# Reading a nitroreductase surface, one mutation at a time

A phenylalanine sits on a helix of our target, a nitroreductase domain-containing protein from Bacillaceae, with tyrosines, alanines, lysines and arginines sharing the site. What should a binder bring to such a surface?

The target sequence is: MRERRTVLDYKPEKVEKGLLLELFNYASYAPNHHMKQPWKIKLYEDDARSPFGEKVVNSYIRLGLLKTKNEEKLNKARLAYDRFFTSVPHHALFYMEKEDDGGYLDDENFAAVCAFIQNFQLAAWEKGIGTMWTAKKTLLDEVFIRDIGLTPEKHKLIAVVQIGYPNKIPRMKERAPIEESIEWIKERDI

We begin with this 65-residue minibinder: EEDVYVPLIQVLQYLMNGDFDNVEDVLDQISEDEGFEEIAKLVKKQLGKKDPNPDEIIEEVQEFL

This is the structural model for those sequences.
Amino acid sequence: MRERRTVLDYKPEKVEKGLLLELFNYASYAPNHHMKQPWKIKLYEDDARSPFGEKVVNSYIRLGLLKTKNEEKLNKARLAYDRFFTSVPHHALFYMEKEDDGGYLDDENFAAVCAFIQNFQLAAWEKGIGTMWTAKKTLLDEVFIRDIGLTPEKHKLIAVVQIGYPNKIPRMKERAPIEESIEWIKERDI
Amino acid sequence: EEDVYVPLIQVLQYLMNGDFDNVEDVLDQISEDEGFEEIAKLVKKQLGKKDPNPDEIIEEVQEFL
């Protein structure tokens, strides 16, 4: 667990489908409310990566996250992003269906999908597979949600997780001491 | 042949995720290319500030593209 790193620089080699299925199956034992199993995945690979990346970049432009001076600069940026998205062997888009009442049920389902993703990332790391969990304003962009074949009224996007064999393993970074995040409450006052 | 535009996009992705340490690793890679030495130096200087603002750094890198 402490040795897992976020990876953004990947070898072009795909993770074999059977291995990916094995890892997703391990991840599916995440805690979830009433066996809801709320996680849903769209996996973009091969020739699907360029159209997916283009939809992400269009969202960046709509949201003002990508600003360029002119059409020439825009074309260069689109090429750079396309090379980036196609340098990643797999993009896994995680989403869930929204509940009618929302509120706590959606929060519990959201937490279950996050637990699934964390289980997946740890299991992948043990097999030498790197991942990067991304969560950007694009996930809230209703035009983007529709572009990928979902409906914002019924679906909530959770994350896009990049998956592949690392080219370079980044160094482990130290965390703040965990004691700084713990308040030990032993008195009867609460 | 190196394509430094991909590493610049990697820098943007790390900045958007708040992972400043990995940004420095990428910057070291691209600083060896003549066309990108200045942007790498600029981003590294900005990250060395007491309270770096990732949005400002993102804008600078995007302007370079």
């Amino acid at each position: 667990m402490r040795e897992r790193r976020t990876v953004l620089d990947y070898k072009p080699e795909k993770v074999e489908k059977g291995l990916l299925l094995e890892l997703f199956n391990y991840a599916s034992y995440a805690p979830n409310h009433h066996m809801k199993q709320p996680w849903k995945i769209k996996l973009y690979e091969d020739d699907a990566r360029s159209p997916f990346g283009e939809k992400v970049v269009n969202s960046y432009i709509r949201l003002g996250l990508l600003k360029t001076k002119n059409e020439e600069k825009l074309n260069k940026a689109r090429l750079a992003y396309d090379r980036f998205f196609t340098s990643v062997p797999h993009h896994a888009l995680f989403y869930m269906e929204k509940e009618d009442d929302g509120g706590y049920l959606d929060d519990e389902n959201f937490a279950a999908v996050c637990a699934f993703i964390q289980n997946f990332q740890l299991a992948a790391w043990e097999k030498g597979i790197g991942t990067m969990w991304t969560a950007k304003k694009t996930l809230l962009d209703e035009v983007f949600i529709r572009d990928i074949g979902l409906t914002p009224e019924k679906h909530k996007l959770i994350a896009v997780v990049q998956i592949g064999y690392p080219n370079k393993i980044p160094r482990m970074k130290e965390r703040a001491p965990i004691e700084e995040s713990i308040e030990w409450i032993k008195e009867r006052d609460i | 042949e190196e394509d430094v535009y991909v590493p610049l996009i990697q820098v943007l992705q790390y900045l958007m995720n708040g992972d400043f340490d990995n940004v420095e690793d990428v910057l070291d890679q691209i600083s060896e290319d003549e066309g990108f030495e200045e942007i790498a130096k600029l981003v590294k200087k900005q990250l060395g500030k007491k309270d770096p603002n990732p949005d400002e750094i993102i804008e600078e890198v995007q302007e370079f593209l």

Every structure and binding effect here is predicted by a model, and none is an experimental finding.

At the start, binder helix 1 lies against target Ala80, Tyr81, Arg83 and that phenylalanine, Phe84. Helix 2 meets target Pro170 and Lys173, while helix 4 reaches the target loop around Leu66. Each design makes one mutation in the incumbent, the best binder so far.

## 1. Phe64 to Glu

Is the Phe64 to Glu variant predicted to bind more strongly or more weakly than the starting design? Neither: they are about on par, and we keep Phe64.

This helix 4 ring only grazes target Lys73, and glutamate finds no steady partner. Elsewhere, binder Asp28 gains a salt bridge to target Arg171, with no evident net benefit.

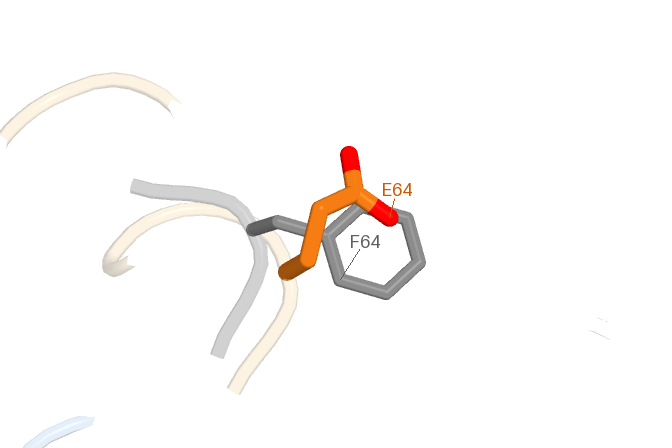
Phe64 to Glu, with the old side chain gray and the new one orange; target residues, blue in close-ups, are too distant to appear here. These views use one predicted model apiece and draw its polar contacts as dashes; the text follows the consensus of the predictions, so the two can differ.

## 2. Gln13 to Glu

Is the predicted effect of Gln13 to Glu on affinity positive, negative, or null? Positive, and this design becomes the incumbent.

On helix 1, glutamine simply rests against target Phe84. Glutamate keeps that contact, packs against target Tyr60 and Tyr81, hydrogen-bonds to Tyr60 and forms a salt bridge with target Lys136. The two side chains are nearly the same size, so the gain likely comes from a carboxylate meeting a hydroxyl and a positive charge. Binder Glu2 and Asn17 also pick up contacts, with target Arg83 and Ala135 respectively.

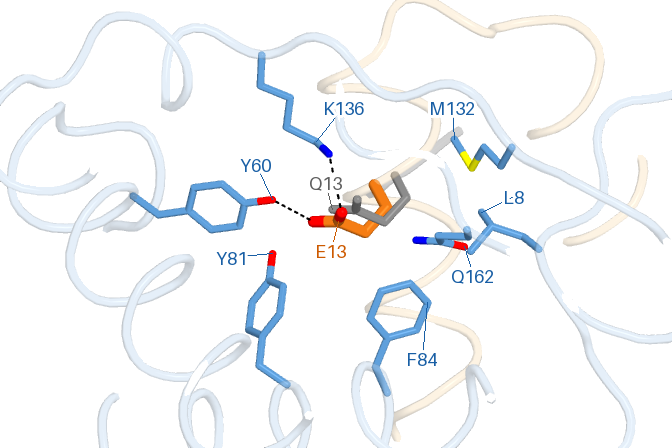
Gln13 to Glu among target residues including Tyr60, Tyr81, Phe84 and Lys136.

## 3. Val6 to Leu

How does Val6 to Leu change predicted affinity? It probably leaves it unchanged, so Val6 stays.

In the incumbent, this helix 1 valine touches target Arg83. Leucine touches target Phe84 instead, and binder Glu2 loses its packing against Arg83. It looks like an even trade.

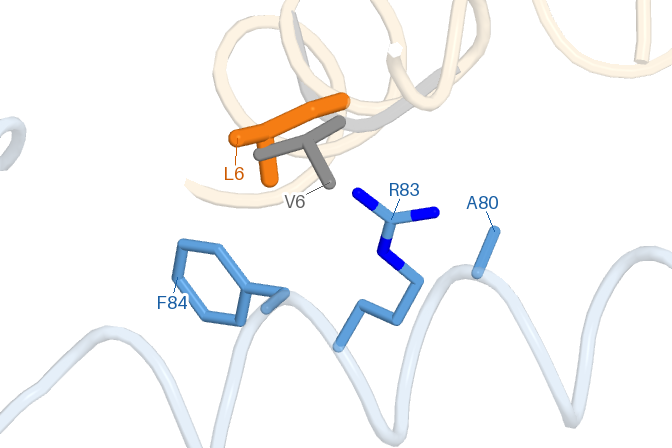
Val6 to Leu beside target Ala80, Arg83 and Phe84.

## 4. Glu1 to Ile

Should we expect Glu1 to Ile to give a stronger or weaker binder? Neither, and the incumbent stands.

Charged or hydrophobic, this residue in the opening loop has no lasting contact with the target. Binder Gln10 swaps packing on target Leu8 for a hydrogen bond to its backbone, and the backbone of binder Glu63 bonds to target Lys73, apparently to little effect.

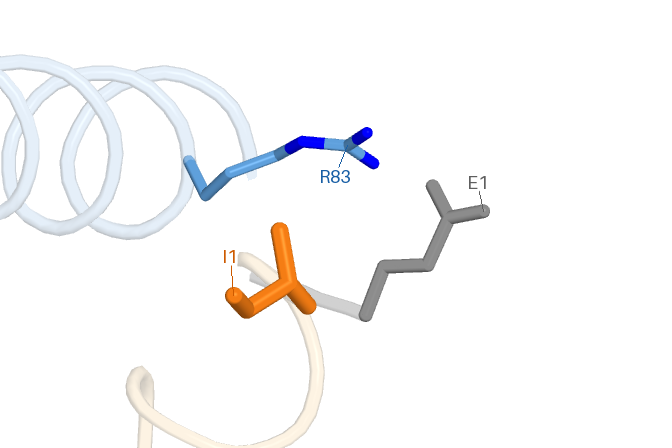
Glu1 to Ile, shown with target Arg83.

## 5. Ile9 to Trp

Is the computed effect of Ile9 to Trp on affinity positive, negative, or null? Negative, by a large margin, and we retain Ile9.

From helix 1, isoleucine nestles against target Ala80, Tyr81 and Phe84. With tryptophan the binder cannot be placed reliably, so we have no new contacts to read. A reasonable inference is that the double ring is too bulky for this hydrophobic patch.

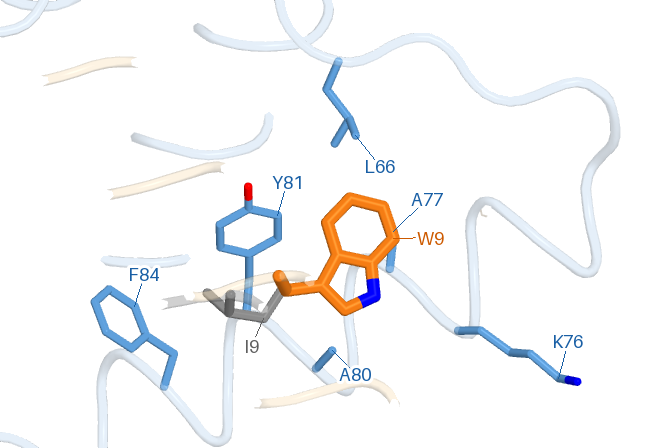
Ile9 to Trp with target residues including Ala77, Ala80, Tyr81 and Phe84.

## 6. Glu63 to His

What does Glu63 to His do to modelled affinity? Probably very little, and Glu63 remains.

At this stage the helix 4 glutamate only brushes target Lys69 and Lys73. Histidine settles against Lys69, but target Arg83 loses its salt bridge with binder Glu2 and its packing with binder Val6. The changes may cancel.

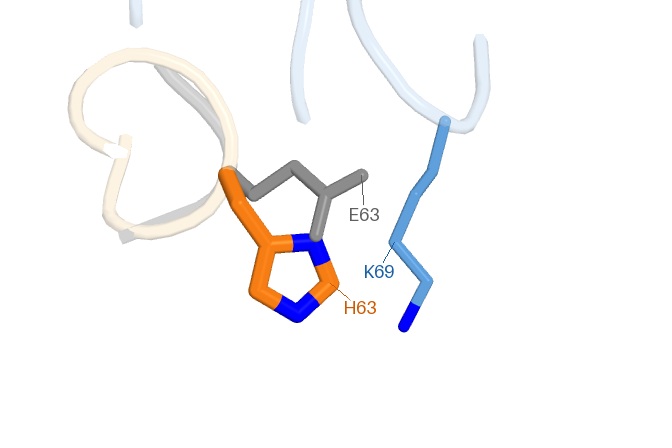
Glu63 to His next to target Lys69.

## 7. Asn17 to Glu

Is the Asn17 to Glu variant a stronger or weaker binder than the incumbent? Stronger, by prediction, and we carry it forward.

This helix 1 asparagine hydrogen-bonds to the target backbone at Trp133 and Ala135 and touches Thr134. Glutamate exchanges all that for a salt bridge with target Lys136, the lysine that binder Glu13 also engages. More negative charge seems to suit this spot.

Nearby, binder Leu12 now packs against target Tyr81, and binder Glu13 hydrogen-bonds to it. These may help too, although some polar contacts from helices 2 and 4 disappear.

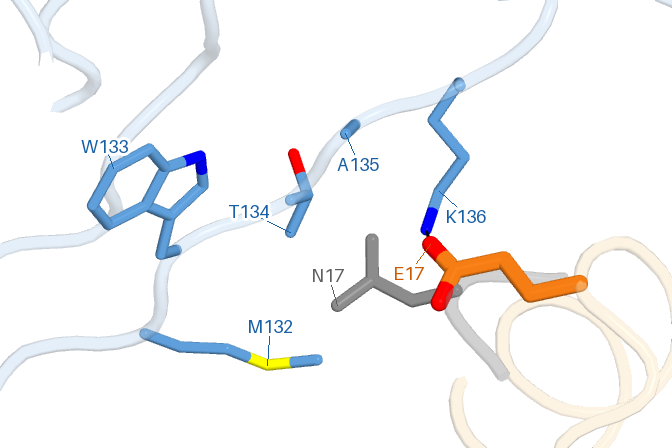
Asn17 to Glu alongside the target stretch from Met132 to Lys136.

## 8. Glu63 to Asp

Is the expected effect of Glu63 to Asp on affinity positive, negative, or null? Null, so the incumbent holds.

Both residues hydrogen-bond to target Lys73 through their own backbone, which plausibly explains why shortening the side chain matters so little. Binder Val6 loses touch with target Arg83 at no clear cost.

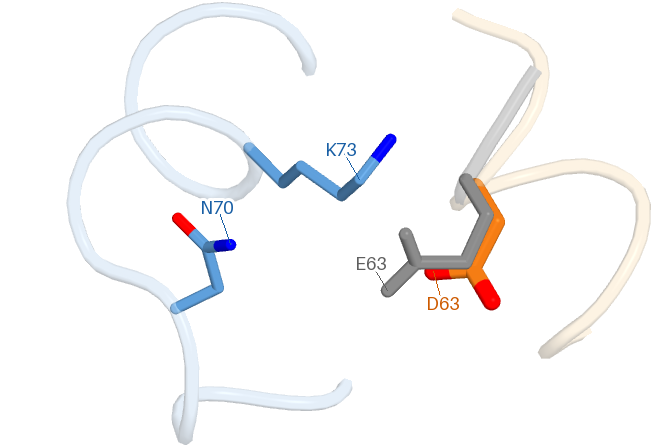
Glu63 to Asp near target Asn70 and Lys73.

## 9. Glu2 to Ile

How does Glu2 to Ile change predicted affinity? It probably raises it, giving us a new incumbent.

At the start of helix 1, glutamate lies against target Arg83 alone. Isoleucine keeps that contact and adds target Leu79 and Ala80. A branched hydrocarbon presumably covers these nonpolar side chains better than a carboxylate can, even with an arginine close by.

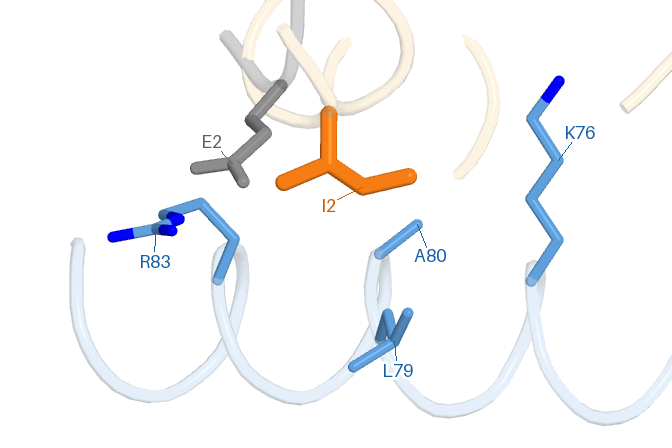
Glu2 to Ile with target Lys76, Leu79, Ala80 and Arg83.

## 10. Gln10 to Arg

Does Gln10 to Arg make a stronger or weaker binder in the model? Weaker, and Gln10 stays.

Glutamine, on helix 1, leans on target Phe84. Arginine does too, while also packing against target Leu8 and hydrogen-bonding to its backbone and to target Gln162. But the binder shifts, and its Ile2 loses target Leu79, Ala80 and Arg83. That loss may outweigh the contacts gained here and elsewhere, so we must judge a side chain by the whole interface.

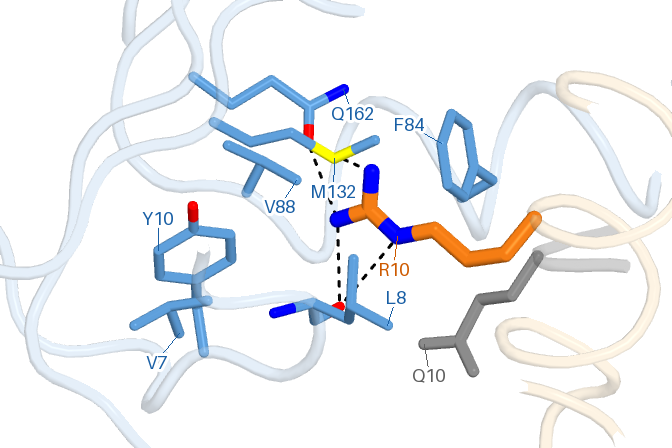
Gln10 to Arg among target residues including Leu8, Phe84 and Gln162.

## 11. Tyr5 to Asp

Is the modelled effect of Tyr5 to Asp on affinity positive, negative, or null? Negative, so we keep the tyrosine.

Either residue merely skims target Ala80, so the direct contacts explain little. The binder does move, parting its Ile2 from Ala80 and costing its Glu59 and Gln62 their packing on target Lys67, though other contacts form. Aspartate generally favors helices less than tyrosine and might unsettle helix 1.

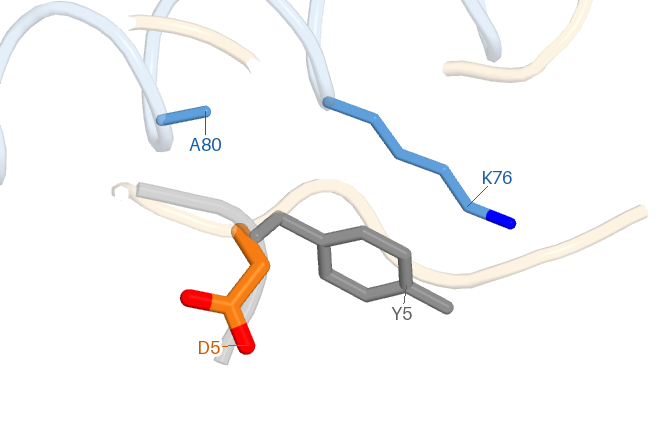
Tyr5 to Asp beside target Lys76 and Ala80.

## 12. Gln62 to Met

How does Gln62 to Met alter computed affinity? It probably raises it, and this design takes over as incumbent.

On helix 4, glutamine contacts target Leu66 and Lys67 and hydrogen-bonds to the Lys67 backbone. Methionine gives up Lys67, keeps Leu66 and reaches target Ala77. A flexible nonpolar chain seems the better match between a leucine and an alanine. Binder Glu63 also gains a hydrogen bond to target Thr68, while binder Ile2 and Met16 let go of target Arg83 and Leu65 respectively.

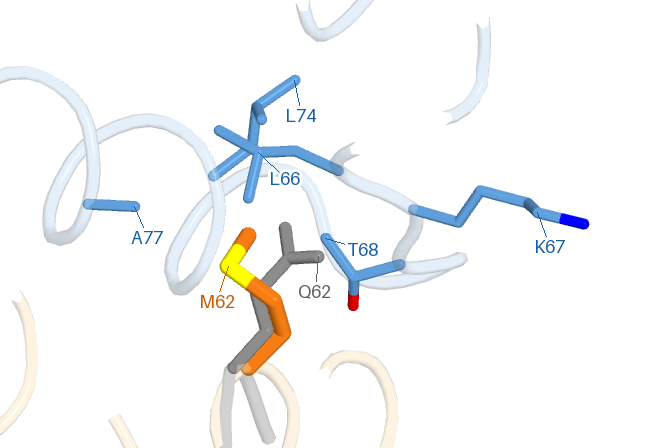
Gln62 to Met with target residues including Leu66, Lys67 and Ala77.

## 13. Ile9 to Glu

Is the Ile9 to Glu variant expected to be a stronger or weaker binder? Far weaker, and the incumbent stands.

As with tryptophan, no trustworthy bound arrangement emerges. Glutamate would put a charge where isoleucine meets target Ala80, Tyr81 and Phe84, and shedding its water there would likely bring little in return.

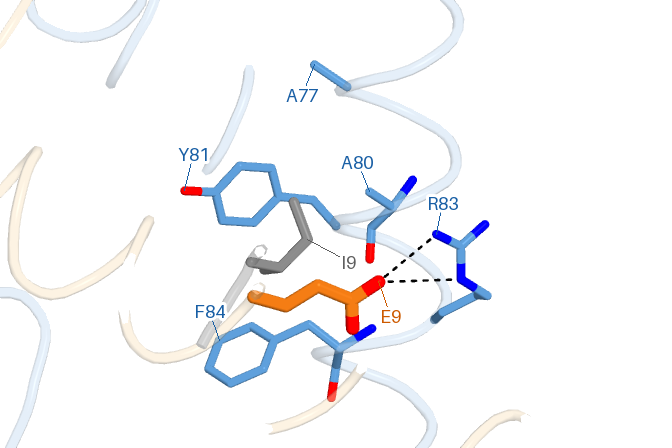
Ile9 to Glu with target residues including Ala80, Tyr81 and Phe84.

## 14. Ile9 to Leu

Is the predicted effect of Ile9 to Leu on affinity positive, negative, or null? Negative, though less so than for tryptophan or glutamate, and Ile9 stays.

Leucine touches the same target Ala80, Tyr81 and Phe84, and changes elsewhere are mixed, so the contacts do not settle why. Together, the three substitutions suggest that this patch is sensitive to branching as well as to size and polarity.

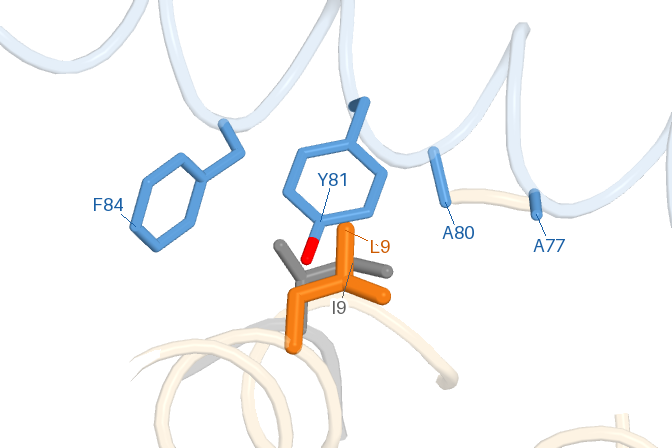
Ile9 to Leu beside target Ala77, Ala80, Tyr81 and Phe84.

## 15. Glu63 to Trp

How does Glu63 to Trp change modelled affinity? It probably lowers it sharply, and we keep Glu63.

Tryptophan retains the backbone bond to target Lys73 and packs against it and target Asn70, but forfeits the hydrogen bond to target Thr68. The binder shifts, and despite some new packing, its Ile2 comes off target Leu79 and Ala80. Since histidine and aspartate are tolerated in earlier incumbents, bulk seems a likelier culprit than lost charge.

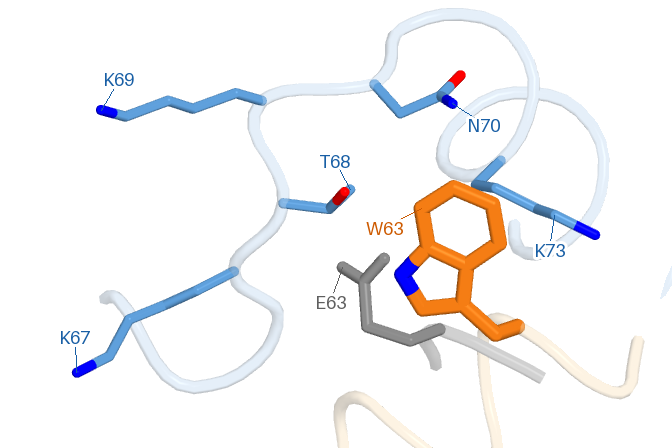
Glu63 to Trp near target residues including Thr68, Asn70 and Lys73.

## 16. Phe64 to Leu

Is the Phe64 to Leu variant predicted to be a stronger or weaker binder? Weaker, so Phe64 remains.

Both side chains scarcely reach target Lys73. Farther away, binder Tyr5, Val6 and Leu12 lose their packing on target Lys76, Phe84 and Tyr81 respectively, while binder Glu17 gains target Thr134. The effect may be indirect. Glutamate here is neutral in the starting design, so we cannot conclude that a ring is required.

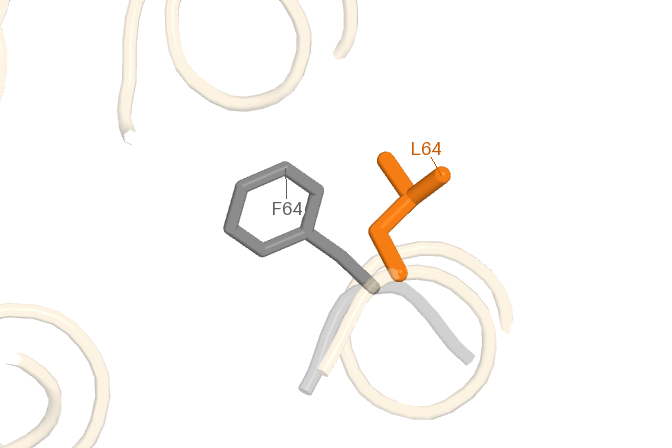
Phe64 to Leu, with no target residue near enough to be drawn.

## What does this target want from a binder?

The best design overall comes from step 12: EIDVYVPLIQVLEYLMEGDFDNVEDVLDQISEDEGFEEIAKLVKKQLGKKDPNPDEIIEEVMEFL

It carries Glu2 to Ile, Gln13 to Glu, Asn17 to Glu and Gln62 to Met. It is predicted to be far better than the start, and its interface is modelled with confidence.

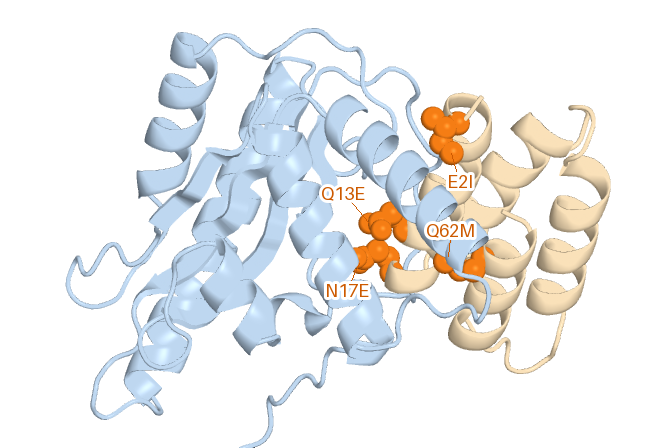
The whole final complex, with the target pale blue, the binder pale orange and the side chains that differ from the start as orange spheres.

The predictions favor well-fitted nonpolar side chains: isoleucine at binder position 9 against target Ala80, Tyr81 and Phe84, isoleucine at 2 over target Leu79 and Ala80, and methionine at 62 between target Leu66 and Ala77. They also favor glutamates at binder positions 13 and 17, both paired with target Lys136, with Glu13 hydrogen-bonding to target Tyr60 and Tyr81.

Binder positions 1 and 6 tolerate the changes tried, and 63 accepts histidine or aspartate. The predictions argue most strongly against tryptophan or glutamate at 9 and tryptophan at 63, and they also disfavor aspartate at 5, arginine at 10 and leucine at 9 or 64.